Q: The target is an acyl carrier protein from Actinomycetes, possibly just one domain of it: MSTDTIEAVRGVVAQHAALERDPATLAPDDDLFDAGMTSHRSVNLMMALEEELDVEFPDSALTRETFTSLRSIATAVDQVRG

The starting binder is an antibody Fv, numbered sequentially along each chain: VH: EVQLVESGGGLVQPGGSLRLSCAASGFTISDYVMHWVRQAPGKGLEWVASIRLSLGMTSYADSVKGRFTISADTSKNTAYLQMNSLRAEDTAVYYCAREYDDDYYDDYSYSSLDYWGQGTLVTVSS VL: DIQMTQSPSSLSASVGDRVTITCRASQSDFYAFAWYQQKPGKAPKLLIYSATTLQSGVPSRFSGSRSGTDFTLTISSLQPEDFATYYCQQILVGRAKVTFGQGTKVEIK

Predicted complex (target, then binder):
């Protein structure tokens, strides 16, 4: 898992997830739902990640566990890429 | 009053084509996800295809992928299902349905197919 | 690959009986869950959305419940007009992909 991927995910979260907390302050393992992520925001984030990072998540990756943190999202992105 | 009216069904030979229409009134289809769901005689419900019009995103059941195309004409408030290379197992009543997504609660669990048309029969027979 | 296992496939009951229909799913995150009623020759009708919320105009004898990935439709006192087939359903919301259960035919003795 690449720290470059975590930082790419952070950028998409900053632009698209509408969290109340500044994404620059999030540690990779911080719980995004504690930071204001919601079910609808996680779906919107998923679509934004696919567009911005040019990936397509498998249906099996579309879980709350995947979208719990910057690291878990980045792990899923890296798995799709390769 | 929300209404969905399907049309375009009929008798067609295997290998043939049909285009189904779903004319909507009482709402603007570009704000919603539209679905086609079919039911073979005596069988259960089978989802066929959907289009999320705001994104132009389409999805298809594996059984129809490559043969069917869902589309819409927002100026006519109408969704379509183009069915090509029809087979006997495509014989069914085809329903159009609207997916409601109520983000008032900020929870996707409220999505459902809240309005359905009455269906149009497609019979594929030689 | 998400599967919906609905049971029973059919049942017979008397007017006034309590009827329970179950669906088991392999996954529930990012999914919306609903129950539908279909009478012969008619389009399906939404009964319950969000697993437990009754659609407007549906009689209060219908209820839905959820425990994890186990979903239940209950008819507290079966009426003659409840003769129908019932379907559970999930939507994968981010993909607008839908899966229906196999259906449960309820027959009134």
């Amino acid at each position: 898992m690449s720290t470059d991927t975590i930082e790419a995910v952070r950028g998409v979260v900053a632009q698209h997830a509408a969290l109340e907390r500044d994404p620059a302050t999030l540690a990779p393992d911080d719980d995004l739902f504690d930071a204001g992520m919601t079910s609808h925001r996680s779906v919107n984030l998923m679509m934004a990640l696919e567009e911005e990072l040019d990936v397509e998540f498998p249906d099996s990756a579309l879980t709350r566990e995947t979208f719990t943190s910057l690291r878990s999202i980045a792990t899923a992105v890296d798995q799709v890429r390769g | 009053e929300v209404q969905l009216v399907e049309s375009g069904g009929g008798l067609v030979q295997p290998g043939g084509s049909l285009r189904l229409s779903c004319a909507a009134s009482g709402f603007t289809i570009s704000d919603y996800v539209m679905h086609w769901v079919r039911q073979a005689p005596g069988k259960g419900l089978e989802w066929v295809a959907s289009i999320r019009l705001s994104l132009g995103m389409t999805s298809y059941a594996d059984s129809v992928k490559g043969r069917f195309t869902i589309s819409a004409d927002t100026s006519k408030n109408t969704a379509y299902l183009q069915m090509n290379s029809l087979r006997a197992e495509d014989t069914a009543v085809y329903y159009c349905a609207r997916e409601y997504d109520d983000d008032y609660y900020d929870d996707y669990s409220y999505s459902s197919l809240d309005y359905w048309g009455q269906g149009t029969l497609v019979t594929v027979s030689s | 690959d998400i599967q919906m296992t609905q049971s029973p496939s059919s049942l017979s009951a008397s007017v006034g009986d309590r009827v329970t229909i179950t669906c088991r799913a392999s996954q529930s995150d990012f999914y919306a869950f609903a129950w539908y009623q279909q009478k012969p020759g008619k389009a399906p009708k939404l009964l319950i959305y969000s697993a437990t919320t009754l659609q407007s105009g549906v009689p209060s004898r219908f209820s839905g419940s959820r425990s994890g990935t186990d979903f239940t439709l209950t008819i507290s006192s079966l009426q003659p007009e409840d003769f129908a087939t019932y379907y559970c359903q999930q939507i994968l919301v981010g993909r607008a992909k839908v899966t229906f259960g196999q259906g449960t035919k309820v027959e009134i003795k």

Where do they meet?

A: The site is largely helical. Target T38, S39 and H40 face VH CDR-H3, while VL reaches a hydrophobic patch that includes target V43, M46, L62 and F67, with acidic E50 and D59 alongside. All the structures and binding effects here come from computation, not measurement.

Q: Do VL D29E and R95P damage binding?

A: They do; predicted binding suffers. VL D29 originally rests against target T63. VL R95 lies against target M46 and L62, forms salt bridges with E50 and D59, and hydrogen-bonds to the F57 backbone. Proline lacks that reach and charge, a plausible cause, but the variant cannot be placed reliably.

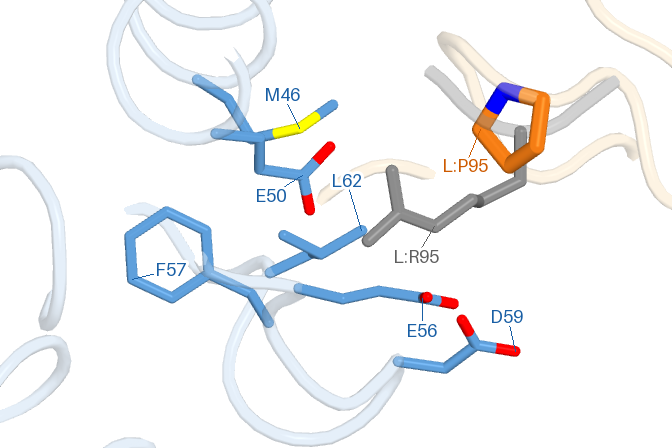
VL R95P is overlaid on the earlier pose near target M46, E50, F57, D59 and L62, with the old side chain gray, the new orange and target residues blue. The close-ups each come from a single predicted structure, whose polar contacts are dashed; the text follows the consensus of the predictions, so the two can differ.

Q: Would VH D101A and Y108K with VL L92Y count as affinity-maturing?

A: No, predicted affinity erodes sharply. Beforehand, VH D101 hydrogen-bonds to target H40, VH Y108 covers S39 and V43, and VL L92 touches D59 and L62. All those sites change chemistry at once, and no dependable pose emerges to assign blame.

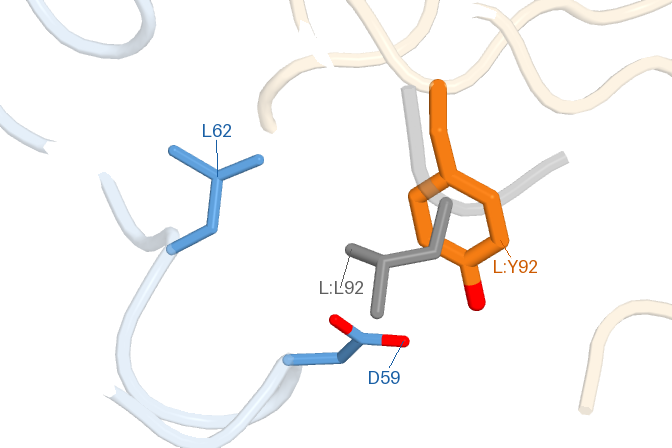
VL L92Y is shown with target D59 and L62.

Q: Does the variant with VH M57Q and VL G94L bind more tightly than the best design so far?

A: Yes, it is predicted to bind far more tightly, and both edits carry forward. VL G94 only grazes the target, whereas leucine nestles against S42, V43, L62 and F67, probably burying hydrophobic surface that glycine leaves uncovered. VH Q57 settles onto target M47, which methionine merely brushes. VH R52 and L55 also gain contact with V43, and L55 with N44. Neither edit can claim the gain alone.

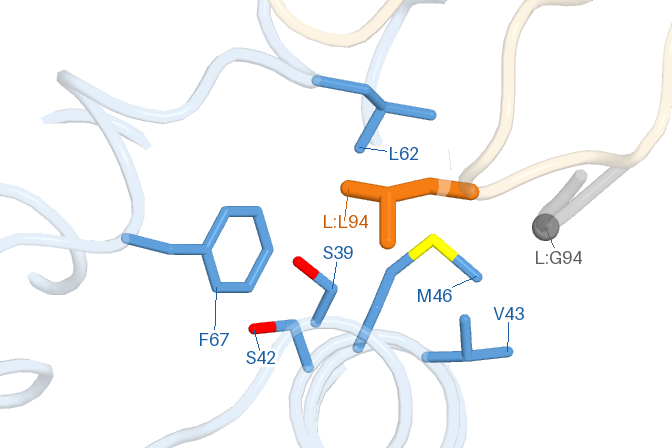
VL G94L is shown with target S42, V43, L62 and F67.

Q: Do VL L94W and R95T harm binding?

A: They do; modelled binding weakens. Tryptophan trades target V43 and L62 for F33, T63 and R64. Threonine only skims L62, giving up arginine's salt bridges and backbone hydrogen bond, which may be the greater cost. VH R52 and L55 also lose contacts.

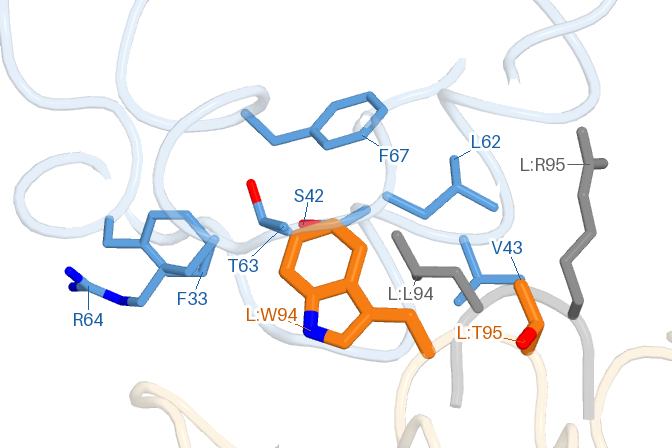
VL L94W and R95T are shown with target F33, V43, L62, R64 and F67.

Q: Would VH D101G and Y108Q with VL L94I mature affinity?

A: No, computed affinity falls steeply. VH position 101 loses its hydrogen bond to target H40, and position 108 leaves S39. Isoleucine keeps V43, L62 and F67 and swaps S42 for M46, so the polar VH losses look more suspect.

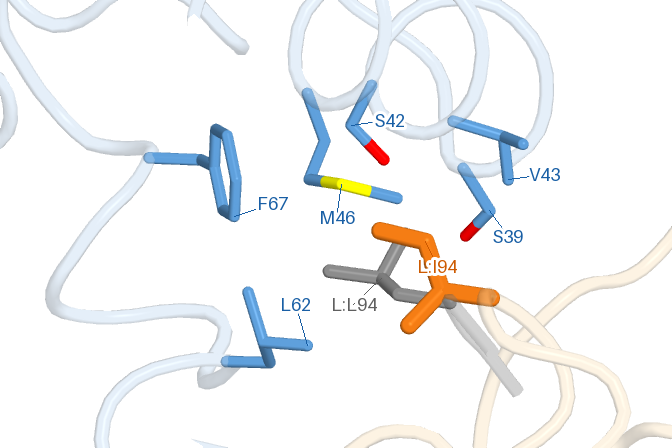
VL L94I is shown with target V43, M46, L62 and F67.

Q: Is binding tighter with VH D103N and VL L94T?

A: No, it is predicted to be far looser. VH D103 hydrogen-bonds to target H40, while neutral asparagine simply leans on it. Threonine, shorter and more polar than leucine, retains only V43. Both sides of the interface lose something.

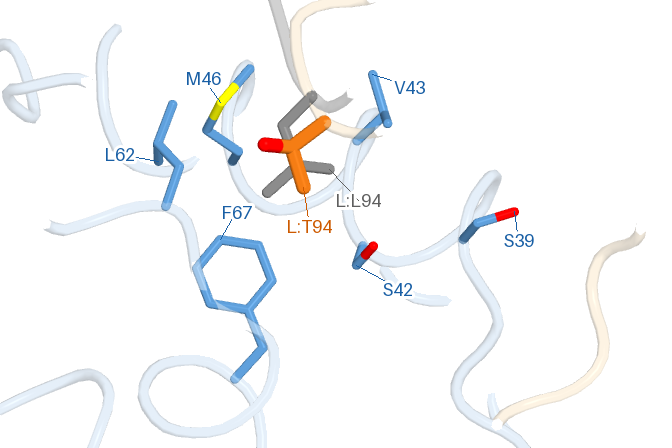
VL L94T is shown with target S42, V43, L62 and F67.

Q: Do VH D101G and VL R95I damage binding?

A: They do; predicted binding declines. Glycine again drops the hydrogen bond to target H40. Isoleucine touches L62 but cannot pair with E50, D59 or the F57 backbone, suggesting that hydrophobic contact cannot replace these polar links.

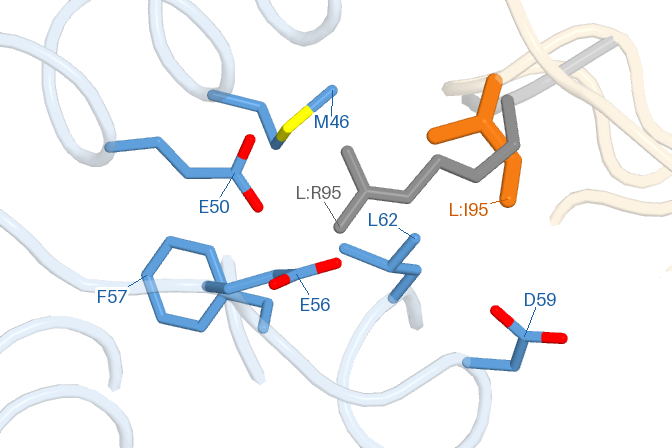
VL R95I is shown with target E50, F57, D59 and L62.

Q: Would VH R52V and D101Q be affinity-maturing?

A: No, they erode predicted affinity. Valine falls short of target V43, which the long arginine reaches. Glutamine can form hydrogen bonds but makes no lasting contact with H40, so aspartate's length or charge may matter.

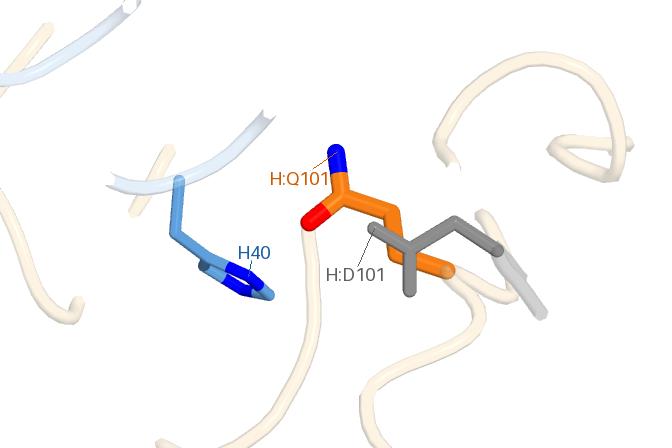
VH D101Q is shown with target H40.

Q: Does the VH R52I and L55A variant bind more tightly?

A: No, much less tightly in the model. Isoleucine preserves contact with target V43, but alanine scarcely reaches V43, N44 and M47, which leucine covers. That lost coverage is a likely cause, though arginine's charge disappears too.

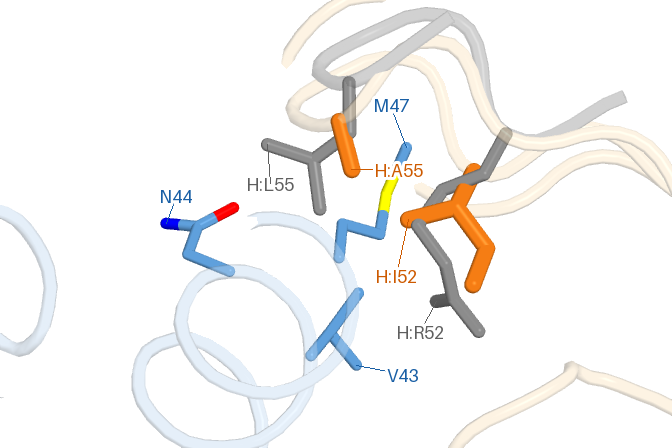
VH L55A and R52I are shown with target V43, N44 and M47.

Q: Do VH L55S with VL Q27P and L94V hurt binding?

A: They do; predicted binding suffers badly. Serine keeps only target M47, valine keeps only V43 and L62, and proline loses a faint touch on S60 and T63. Shrinking both leucines together probably leaves too much hydrophobic surface uncovered.

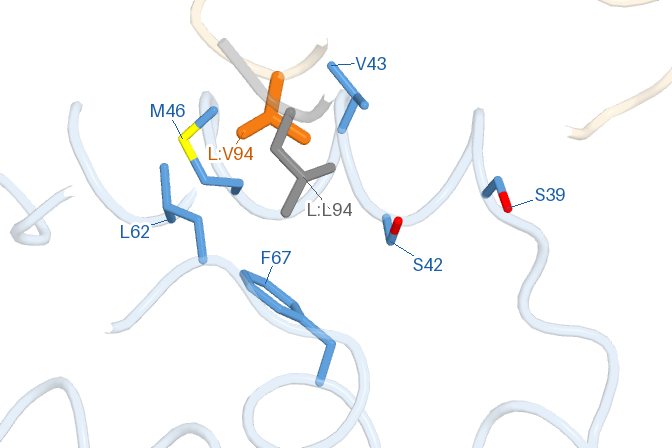
VL L94V is shown with target S42, V43, L62 and F67.

Q: Would VL F30I and L94S mature affinity?

A: No, computed affinity drops. Isoleucine loses the ring's contact with target T63 and R64, and small, polar serine hardly engages the hydrophobic patch it seems ill suited to. VH R52, D106 and Y108 also lose contacts.

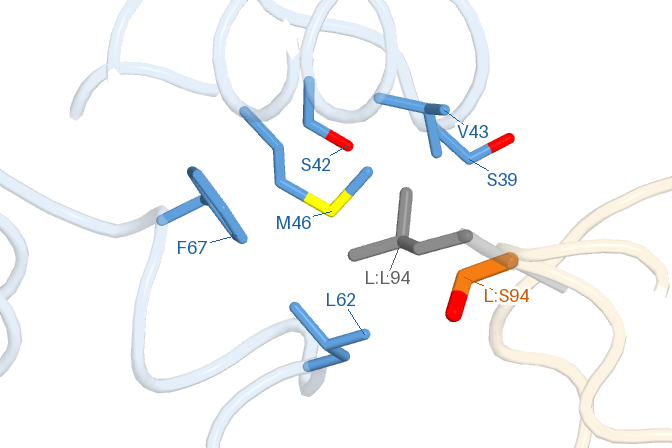
VL L94S is shown with target V43, M46 and L62.

Q: Is binding tighter with VH D103K plus VL D29F and L94W?

A: No, it is predicted to be about as tight, so nothing carries forward. Lysine touches target H40 without the hydrogen bond, and VL F29 loses aspartate's marginal contacts. Tryptophan keeps leucine's partners and adds M46 and T63, while VH D106 gains a salt bridge with R64. These gains may offset the losses.

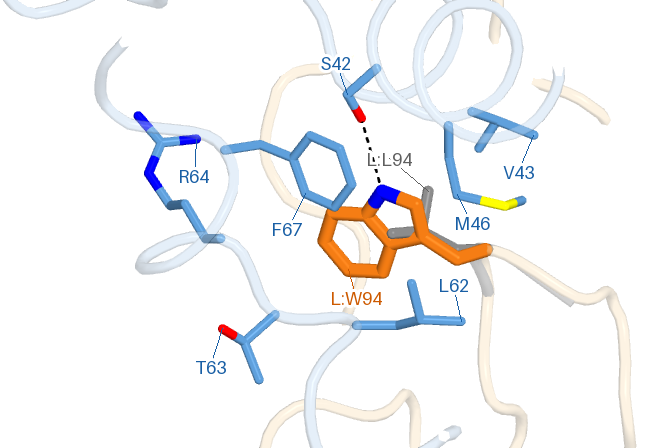
VL L94W is shown with target V43, M46, L62, T63 and F67.

Q: Do VL Q27S, F30Y and R95W damage binding?

A: They do; modelled binding suffers. Neither serine nor tyrosine holds on to the target, so the contacts of VL F30 with T63 and R64 disappear. Tryptophan lies against M46, M47 and L62 but forfeits arginine's polar links, again suggesting that bulk is no substitute.

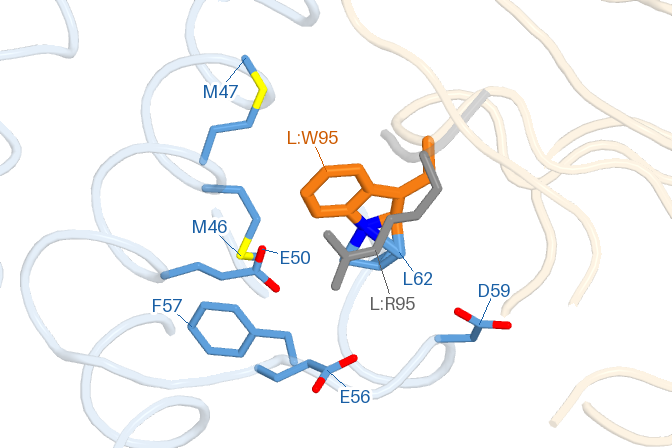
VL R95W is shown with target M46, M47, E50, D59 and L62.

Q: Would VH L55P and VL V93K count as affinity-maturing?

A: No, predicted affinity stays roughly flat. Proline's nonpolar ring covers target V43, N44 and M47 as leucine does, which may explain why it is tolerated. Lysine reaches S39 where valine only brushes V43, without evident benefit.

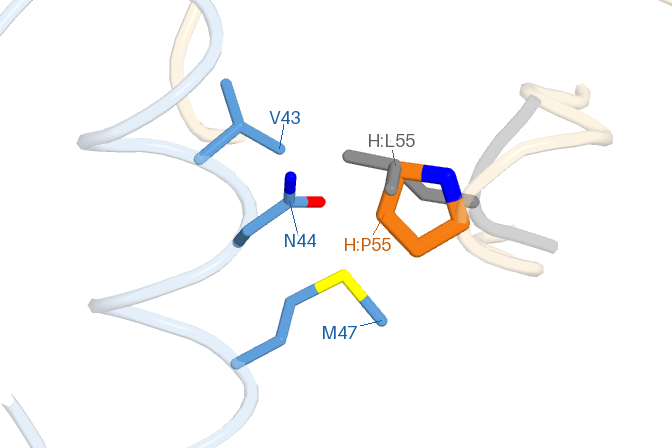
VH L55P is shown with target V43, N44 and M47.

Q: Does the variant with VH Y108Q and VL L94V bind more tightly than the best design so far?

A: No, about equally in the prediction. Glutamine leaves target S39, valine keeps only V43 and L62, and VH R52 and L55 lose contacts. New hydrogen bonds from VH D103 to S39 and the H40 backbone may compensate. These edits therefore need not explain the steep declines they accompany earlier.

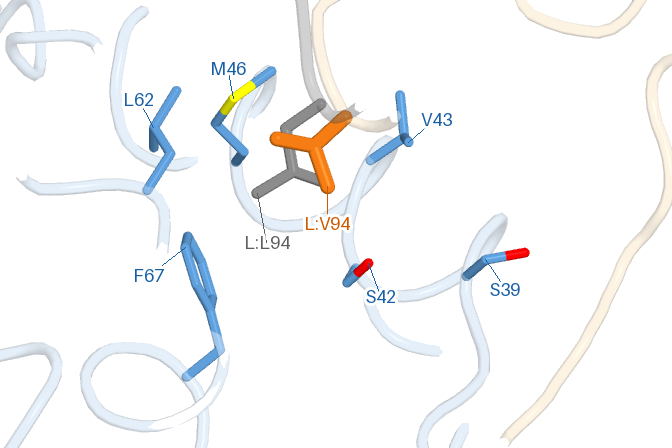
VL L94V is shown with target S42, V43, L62 and F67.

Q: Do VL F30Y and L92V damage binding?

A: They don't; predicted binding improves, and both carry forward. The local contacts don't explain it: tyrosine loses target T63 and R64, and valine touches D59 and L62 as leucine does. The gain may be indirect, as VH D101 now hydrogen-bonds to S39, and VH D106 meets F33 and hydrogen-bonds to R64 through a backbone link.

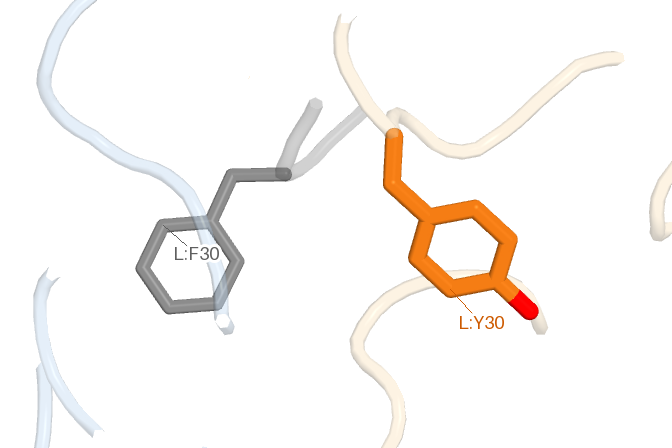
VL F30Y is shown with the old binder overlaid on the new pose and no target residue near enough to draw.

Q: Would VH T58I with VL V92L and K97S mature affinity?

A: Yes, predicted affinity improves, and all carry forward. VH position 58 makes no stable contact either way, the restored VL L92 still touches target D59 and L62, and serine gives up lysine's salt bridge with D59. The benefit may come from a shift in pose: VH D101 and D103 hydrogen-bond to H40 and VH D106 to the S39 backbone, replacing the contacts just gained.

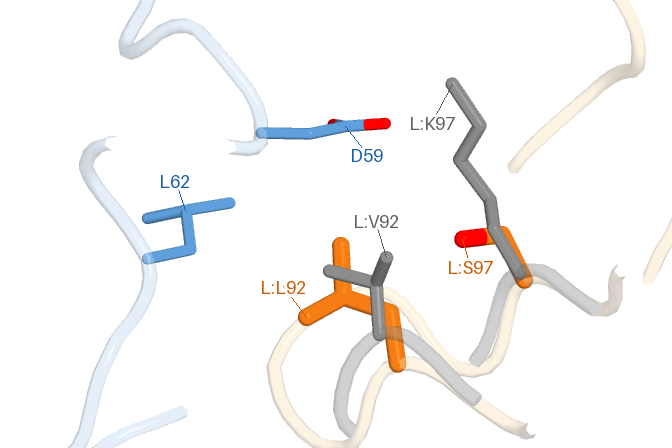
VL V92L and K97S are shown with target D59 and L62.

Q: Which design is best overall?

A: This last one, with a confidently modelled interface and predicted binding far better than the start. It carries VH M57Q and T58I and VL F30Y, G94L and K97S: VH: EVQLVESGGGLVQPGGSLRLSCAASGFTISDYVMHWVRQAPGKGLEWVASIRLSLGQISYADSVKGRFTISADTSKNTAYLQMNSLRAEDTAVYYCAREYDDDYYDDYSYSSLDYWGQGTLVTVSS VL: DIQMTQSPSSLSASVGDRVTITCRASQSDYYAFAWYQQKPGKAPKLLIYSATTLQSGVPSRFSGSRSGTDFTLTISSLQPEDFATYYCQQILVLRASVTFGQGTKVEIK

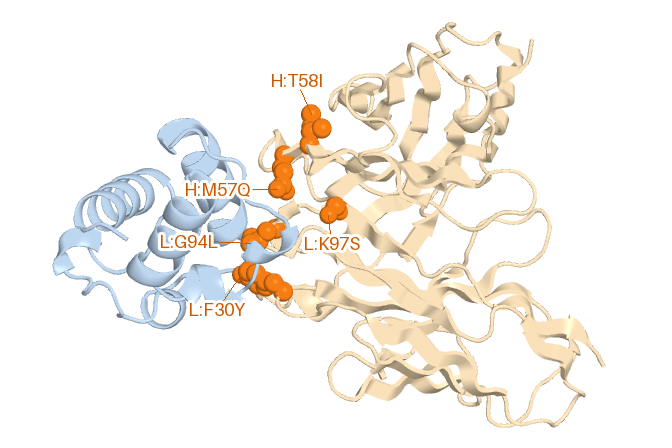
The final complex is shown with the target pale blue, the binder pale orange and side chains that differ from the start as orange spheres.

Q: What does this target want from a binder?

A: The predictions favor hydrophobic cover flanked by polar anchors, though no edit is tested alone. VL 94 suits a sizeable nonpolar side chain, such as leucine, against target V43, L62 and F67; tryptophan and valine are tolerated in some combinations. VH 55 suits leucine or proline over V43, with VH Q57 on M47.

VL 95 favors arginine, which spans M46 and L62 to reach E50 and the F57 backbone. Target H40 favors aspartates at VH 101 and, less strictly, 103. In the final pose, VH D106 hydrogen-bonds to S39, VL Y30 hydrogen-bonds to S42, and VL L92 covers D59 and L62, while the VL K97 salt bridge appears dispensable.

The predictions argue against replacing VL R95 or VH D101, putting serine or threonine at VL 94, or shrinking VH L55 to alanine or serine.